# Fitting a nanobody to a SKP1-like protein

How do you cover an oily patch of helices when charged residues and exposed loop backbone lie along its edges? Burying hydrocarbon is generally favorable, but polar groups taken out of water need new partners. That was the problem posed by this site on a SKP1-like protein from Alveolata.

The target sequence: MAEVKLKLVSSEGTTYEVEETVACKSQLIKNMVEDAGTAEEIPLPNVKSEILEKVIEYCRHYRDSSPQEIEKPLKSAMLSEVVPAWDANFVELEQEALFELILAANYLDIKSLLDLTCAKVASMLKGKTAEEIRRQFNIENDFTPEEEAQVREENKWAELE

The starting binder, a nanobody: EVQLVESGGGLVQPGGSLTLSCAASGSLSSFLLVAWYRQAPGKKRELVAGITITGIIDYMDSVKGRFTISRDNAKNSVYLQMNSLRAEDTAVYYCAAIELSPKGDVYWGQGTLVTVSS

The two are predicted to dock like this:
């Protein structure tokens, strides 16, 4: 009757209680649950609350059904002609939010959501350079001190000479 | 720093075929998008084809059915198979990539020349 709920913690420290079947649409979370069980909070330090809410919404929508597989190549630049109306509307986001959702889908390993967000990006390609697409997402990258330190640590190995 | 290296350009007769290759110095899984652009003399650089991290593909209309973009993650390479080449396909072809990271950098290759002439 009562389903087990997981405690997902956003980058701001907000806790979301999410049904296991919904949360485990994320392969990352599924692996963590398989390794460590359901009792501990699951920190998601790279996912803002607003974006985590969007992720949970997507996973709940597809709790009992499978998302439509997206054709390659896309048959239309209009995403609403390629995916269900709900999916097309779901990714009608401000550019910053769309990019953050892409990163979250990749981090959480939610393949269908990553596919959908990538289809949105692909639908926007016509008539644009890669730089114009980057500007459209409003990608302004200010590394936090922690992120900068991590990038430097990961690169120390490559610089052994 | 990511480096992209194009190869496979050359001289080919109308109706001929070429395969362009874009080799990345790092993993293709680190890019949201890899794309081929081209620039003919006196024209602006234009998108030819793009492929996303999940394999979603788009083409410019004039190359649909003639060109095929693909990726090989094991070789960290993206390919453009160009068939039924026409004189108007003559251009320098560039590989470009958008990094999937908070930094979001855009990288370009140096280009490879394709000439379609009898």
């Amino acid at each position: 009757m009562a389903e087990v709920k997981l405690k997902l913690v956003s980058s701001e420290g907000t806790t979301y209680e999410v049904e296991e079947t919904v949360a485990c649409k994320s392969q990352l979370i599924k692996n963590m649950v398989e390794d460590a069980g359901t009792a501990e909070e699951i920190p998601l330090p790279n996912v803002k609350s607003e974006i985590l809410e969007k992720v949970i919404e997507y996973c709940r929508h597809y709790r009992d059904s499978s998302p439509q597989e997206i054709e390659k190549p896309l048959k239309s630049a209009m995403l609403s002609e390629v995916v269900p109306a709900w999916d097309a509307n779901f990714v009608e986001l401000e550019q910053e939010a769309l990019f953050e959702l892409i990163l979250a889908a990749n981090y959480l390993d939610i393949k269908s959501l990553l596919d959908l967000t990538c289809a949105k990006v692909a639908s926007m390609l016509k008539g644009k350079t890669a730089e114009e697409i980057r500007r459209q997402f409003n990608i302004e990258n200010d590394f936090t001190p922690e992120e900068e330190a991590q990038v430097r640590e990961e690169n120390k190995w490559a610089e052994l000479e | 720093e990511v480096q992209l290296v194009e190869s496979g350009g050359g001289l080919v007769q109308p109706g001929g075929s070429l395969t362009l290759s874009c080799a990345a110095s790092g993993s293709l899984s680190s890019f949201l998008l890899v794309a081929w652009y081209r620039q003919a003399p006196g024209k602006k650089r234009e998108l030819v084809a793009g492929i996303t991290i999940t394999g979603i593909i788009d083409y410019m209309d004039s190359v649909k059915g003639r060109f095929t973009i693909s990726r090989d993650n094991a070789k960290n390479s993206v390919y453009l198979q160009m068939n039924s080449l026409r004189a108007e396909d003559t251009a320098v072809y560039y590989c470009a990539a958008i990094e999937l990271s908070p930094k979001g950098d855009v990288y370009w290759g140096q280009g490879t020349l394709v000439t379609v002439s009898s």

Every structure and binding effect described here was computed, not measured. A script chose the mutations, making each variant from the best design so far. Residues are numbered sequentially along each chain, not by an antibody scheme, and mutated positions always belong to the binder.

## Leucine in place of Val106

The Leu106 variant was predicted to bind the target far better than the starting design. Valine, in the CDR3 loop, had made no steady contact, whereas the longer leucine just reached the target's Ile133, Ile139 and Glu140.

Elsewhere, the binder's Leu32 and Leu100 gained packing against target Cys118 and Ile102, respectively, and its framework Arg45 formed a backbone-to-backbone hydrogen bond with target Ala130. Leucine's own contacts were so light that the benefit may have come from seating the whole nanobody better. The mutation was carried forward.

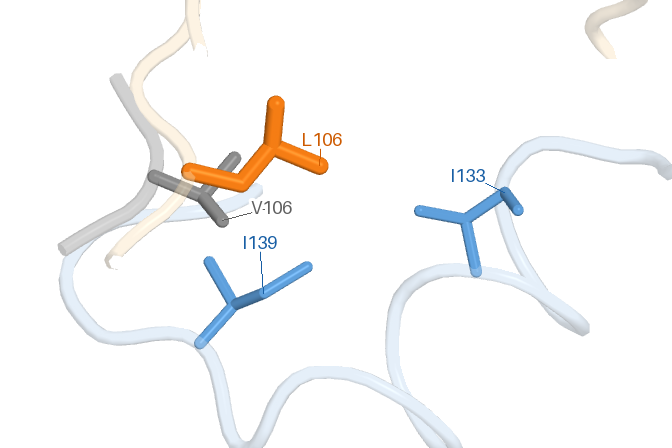
Leucine (orange) in place of Val106 (gray) near target Ile133 and Ile139 (blue), with the old binder overlaid on the new pose. In every panel, a dashed line is a polar contact in that particular model; some don't hold up in repeat predictions, and the text doesn't count them.

## Leucine in place of Ile57, isoleucine in place of Asp58

Given Leu57 and Ile58 in CDR2, the variant was expected to surpass the best design so far in binding. Leu57 preserved isoleucine's packing on target Pro73 and its backbone hydrogen bond with target Leu74. Position 58 traded a salt bridge with the target's Lys126 for nonpolar contact with its Leu74 and Ala122, while binder Leu100 slipped off target Ile102.

Burying hydrocarbon plausibly paid more than pairing charges, although neither mutation was tested alone. Both were kept.

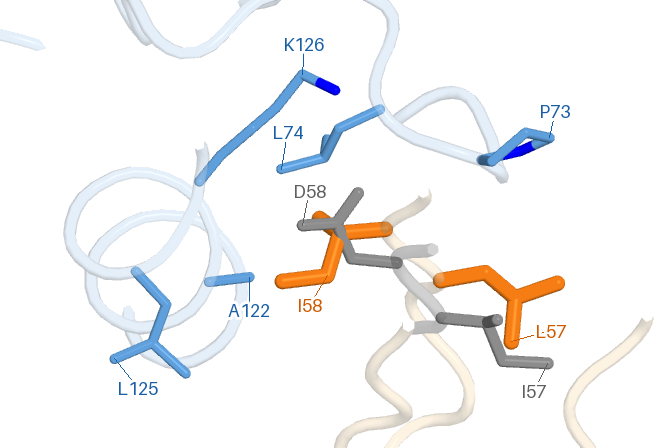
Leucine in place of Ile57 and isoleucine in place of Asp58, with target Pro73, Leu74, Ala122 and Lys126.

## Valine in place of both Thr52 and Ile58

With these two CDR2 valines in place, predicted binding fell steeply. Val52 lay against target Cys118 as threonine had, but offered no hydroxyl. The shorter Val58 kept target Ala122 while exchanging Leu74 for Lys126.

Binder Asp61 gained a salt bridge to that lysine, but binder Thr54 lost its hydrogen bond to target Asp115, and the binder's Leu33 and Ile56 each lost some packing. Either mutation could have unsettled the loop, and both were dropped.

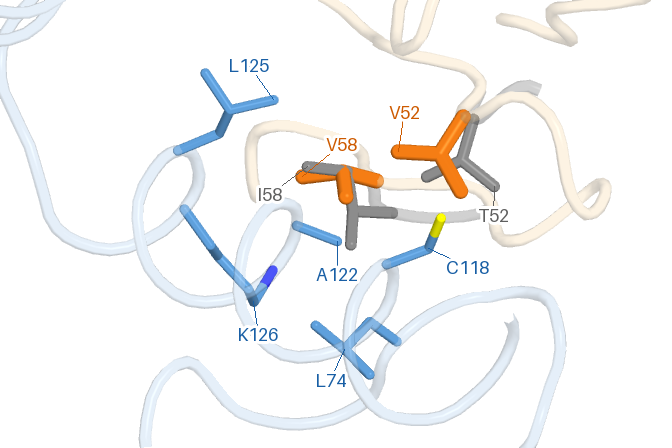
Valine in place of Thr52 and Ile58, with target Leu74, Cys118, Ala122 and Lys126.

## Tryptophan in place of Leu100

The Trp100 variant bound worse in the prediction. Leucine, in CDR3, had rested on target Leu103, and tryptophan spread onto Ile102 and Asn106 as well. Binder Lys103 also gained a backbone hydrogen bond to target Gln95. These added contacts did not explain the decline, though the bulky ring may have fitted awkwardly. Leucine stayed.

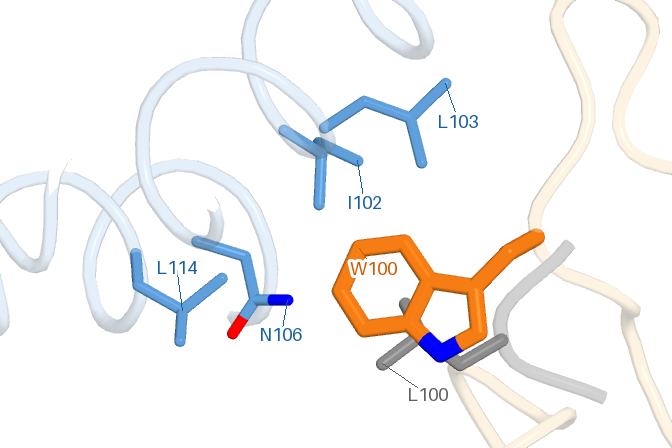
Tryptophan in place of Leu100, beside target Ile102, Leu103 and Asn106.

## Alanine in place of Leu33, glutamate in place of Asp105

Given Ala33 and Glu105, the variant was expected to bind about as well as the best design so far. Trimming Leu33 in CDR1 removed its packing against target Ala122 and Leu125. In CDR3, aspartate had grazed target Asn138, whereas glutamate approached the like charge of target Glu140. Both changes looked unfavorable, so these contacts did not account for the tie. Neither was kept.

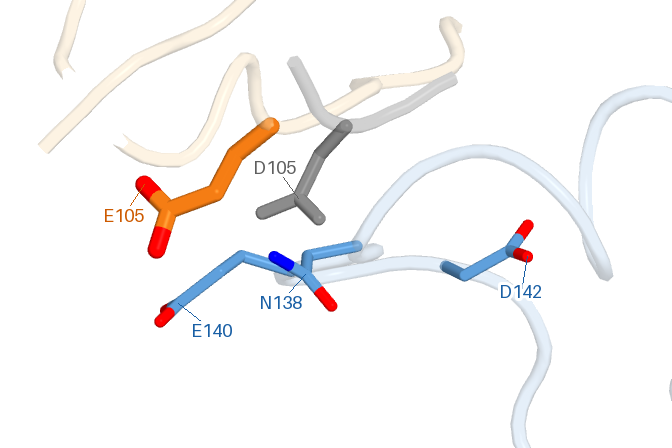
Glutamate in place of Asp105, near target Asn138, Glu140 and Asp142.

## Leucine in place of Ile53, alanine in place of Pro102

With Leu53 and Ala102 in place, modelled binding stayed level. Position 53 in CDR2 went from brushing target Cys118 to brushing Asn106 and Leu114 too. In CDR3, proline's packing on target Leu103 gave way to faint contacts with Glu96, Phe99, Glu100 and Leu103. Both positions seemed peripheral, and the pair was set aside.

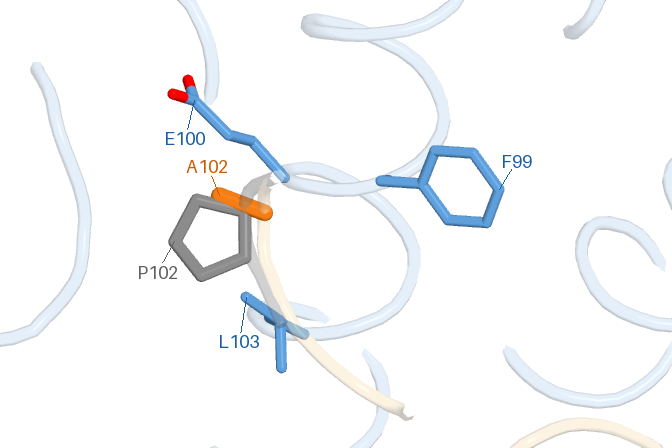
Alanine in place of Pro102, near target Phe99, Glu100 and Leu103.

## Alanine in place of Pro102, alone

The Ala102 variant was predicted to bind about as well as the best design so far. Alanine again gave up close contact with target Leu103, only skimming it, Phe99 and Glu100. Neither proline's packing nor its rigid ring appeared essential, but the mutation was not adopted.

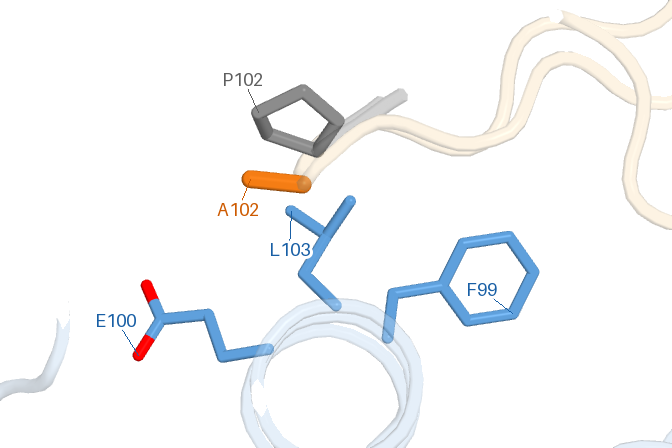
Alanine in place of Pro102, with the target's Phe99, Glu100 and Leu103.

## Glutamate in place of Asp105, alone

Given only Glu105, the variant was expected to match the best design so far in binding. Aspartate's light touch on target Asn138 disappeared, with nothing steady replacing it. This suggested that glutamate had not been masking a cost of Ala33 earlier. Aspartate remained.

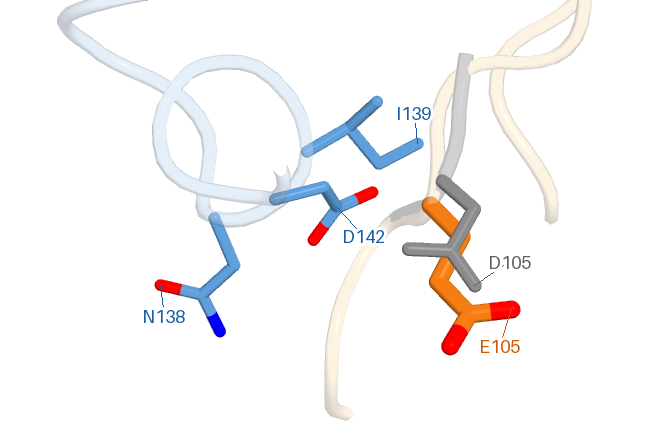
Glutamate in place of Asp105, with target Asn138, Ile139 and Asp142.

## Leucine in place of Ile53, alone

With just Leu53 in place, computed binding held steady. Moving the side chain's branch again extended a glancing contact with target Cys118 to Asn106 and Leu114. Binder Leu100 gained packing on target Ile102, while binder Thr54 lost it on Cys118. Neither isomer seemed to engage the surface firmly, and isoleucine stayed.

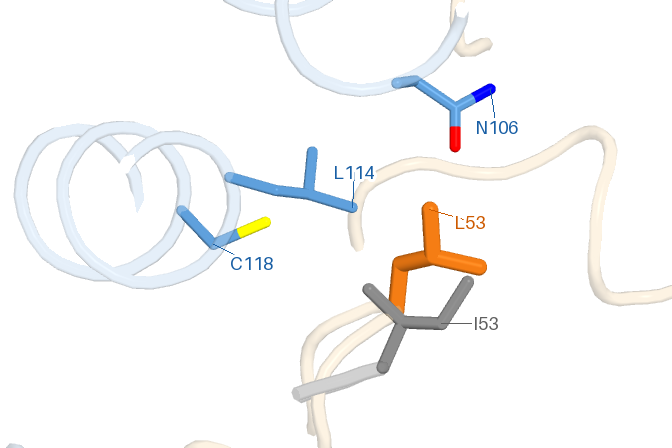
Leucine in place of Ile53, near target Asn106, Leu114 and Cys118.

## Alanine in place of Pro102, glutamate in place of Asp105

The variant combining Ala102 and Glu105 bound about equally in the prediction. Alanine loosened the contact with target Leu103, and glutamate grazed target Asn138 much as aspartate had. These individually neutral CDR3 mutations showed no sign of cooperating and were left behind.

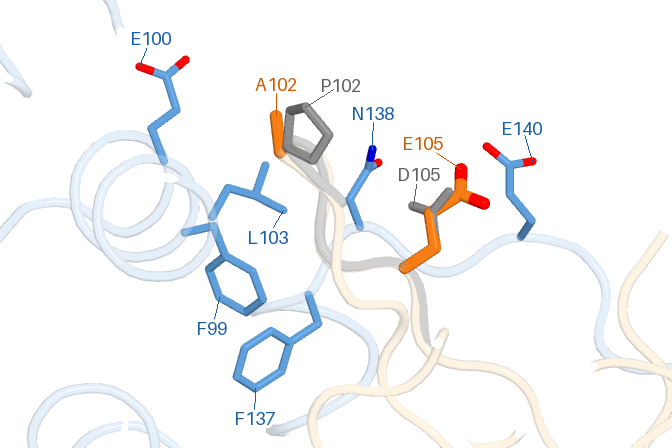
Alanine in place of Pro102 and glutamate in place of Asp105 near target Phe99, Leu103 and Asn138, with the old binder overlaid on the new pose.

## Phenylalanine in place of Ile56

Given Phe56, the variant was expected to fall far short of the best design so far in binding. Isoleucine, in CDR2, had nestled between the target's loop residues Lys72 and Leu74 and its helical Asp115, Cys118 and Ala119. Phenylalanine reached all of these, plus Ile70 and Ala122, but the nanobody shifted.

Binder Leu57 lost its backbone hydrogen bond to target Leu74, and binder Ile58 lost its packing there. New contacts with target Ile139 and Trp157 evidently did not compensate. The ring was probably too large for the niche and displaced its neighbors. Isoleucine was retained.

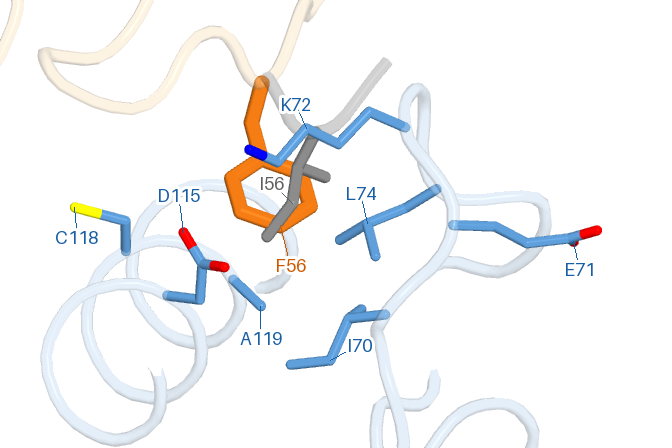
Phenylalanine in place of Ile56, among target Ile70, Lys72, Leu74, Asp115, Cys118 and Ala119.

## Aspartate in place of Ser30

With Asp30 in place, predicted binding was essentially unchanged. Neither residue at this CDR1 position made steady contact with the target, so the new charge presumably stayed in water. The mutation was not carried forward.

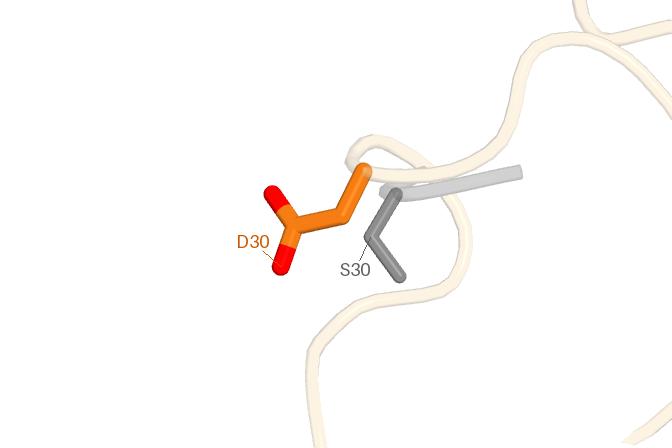
Aspartate in place of Ser30, with no target residue close enough to show.

## Isoleucine in place of Gly55

The Ile55 variant was computed to bind about as well as the best design so far. Like glycine, isoleucine only skimmed target Lys72, although its CDR2 neighbor Ile56 gained contact with target Ile70. There was apparently room for a side chain but little for it to bury. Glycine stayed.

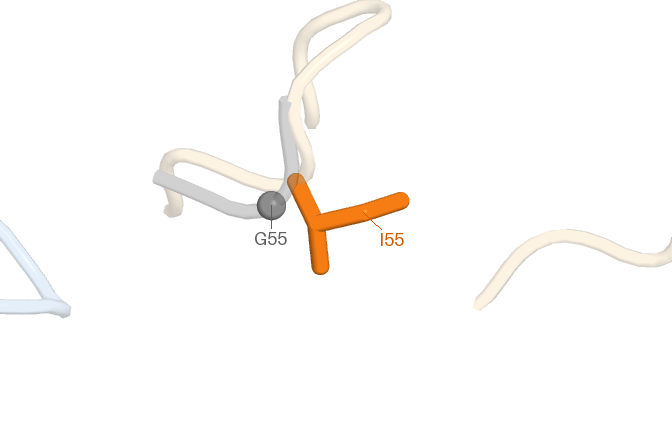
Isoleucine in place of Gly55, with no target residue near enough to be drawn.

## Aspartate in place of Ser30, alanine in place of Pro102

Given Asp30 and Ala102, the variant was expected to equal the best design so far in binding. Position 30 still lacked a steady partner, and alanine again touched target Leu103 more lightly than proline had. The pair behaved like its separate mutations and was not kept.

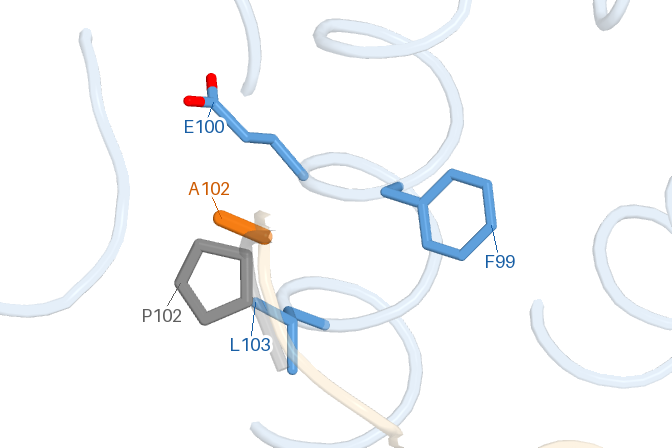
Alanine in place of Pro102 near target Phe99, Glu100 and Leu103, with the old binder overlaid on the new pose.

## Asparagine in place of Leu57, glycine in place of Ser101

With Asn57 and Gly101 in place, modelled binding stayed level. Asparagine maintained both the packing on target Pro73 and the backbone hydrogen bond with target Leu74. In CDR3, glycine brushed target Phe99 and Leu103 as serine had. Isoleucine, leucine and asparagine had all made the same contacts at position 57, suggesting that its backbone mattered more than its side chain. Neither mutation was adopted.

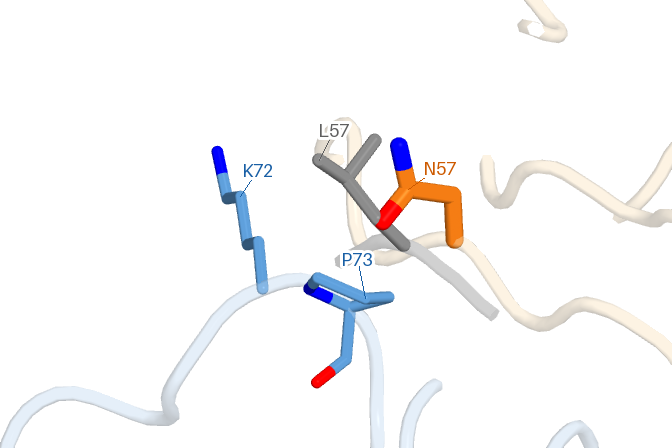
Asparagine in place of Leu57, beside target Lys72 and Pro73.

## Phenylalanine in place of Leu32

The Phe32 variant was predicted to bind worse. Leucine, in CDR1, had fitted among target Phe99, Ile102, Cys118 and Val121. Phenylalanine lost Cys118 while keeping the others. A flat, rigid ring probably followed this surface less well than a branched chain, and leucine remained.

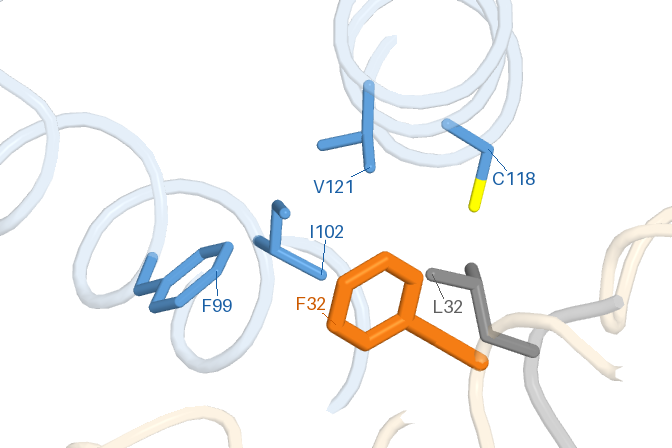
Phenylalanine in place of Leu32, among target Phe99, Ile102, Cys118 and Val121.

## The final design

The best design overall carried leucine in place of Ile57, isoleucine in place of Asp58 and leucine in place of Val106. It was predicted to bind far better than the starting nanobody, with a confidently modelled interface.

Its sequence: EVQLVESGGGLVQPGGSLTLSCAASGSLSSFLLVAWYRQAPGKKRELVAGITITGILIYMDSVKGRFTISRDNAKNSVYLQMNSLRAEDTAVYYCAAIELSPKGDLYWGQGTLVTVSS

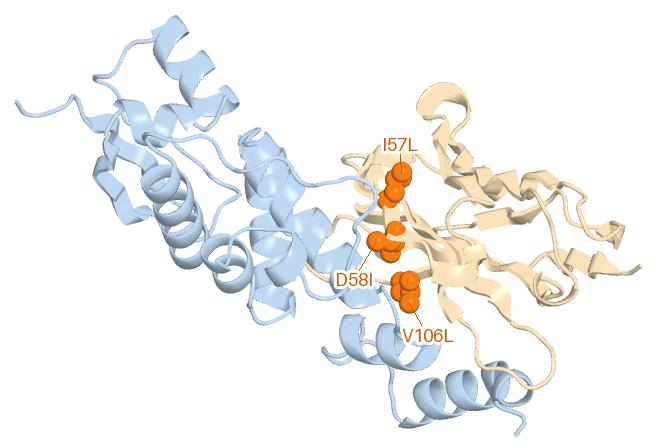
The final complex, with the target pale blue, the binder pale orange and the mutated side chains as orange spheres.

## What this target wants from a binder

The predictions favored a CDR2 fitted closely between the target's loop and helix. In the binder, that meant isoleucine at 56 and 58, Thr52 against target Cys118, Thr54 hydrogen-bonded to target Asp115, and the backbone of residue 57 paired with target Leu74. They also favored leucine at binder positions 32 and 100, against the hydrophobic helices, and at 106, where it alone brought a large gain. The binder's framework contributed contacts too, with Tyr37, Arg45 and Trp108 meeting target Ala130.

Binder positions 30, 33, 53, 55, 101, 102 and 105 tolerated the mutations tried, without predicted benefit. The predictions argued against large aromatic rings at 32, 56 and 100, and against valines at 52 and 58 together. Overall, they preferred medium-sized aliphatic side chains that covered the oily surface while leaving the neighboring hydrogen bonds intact.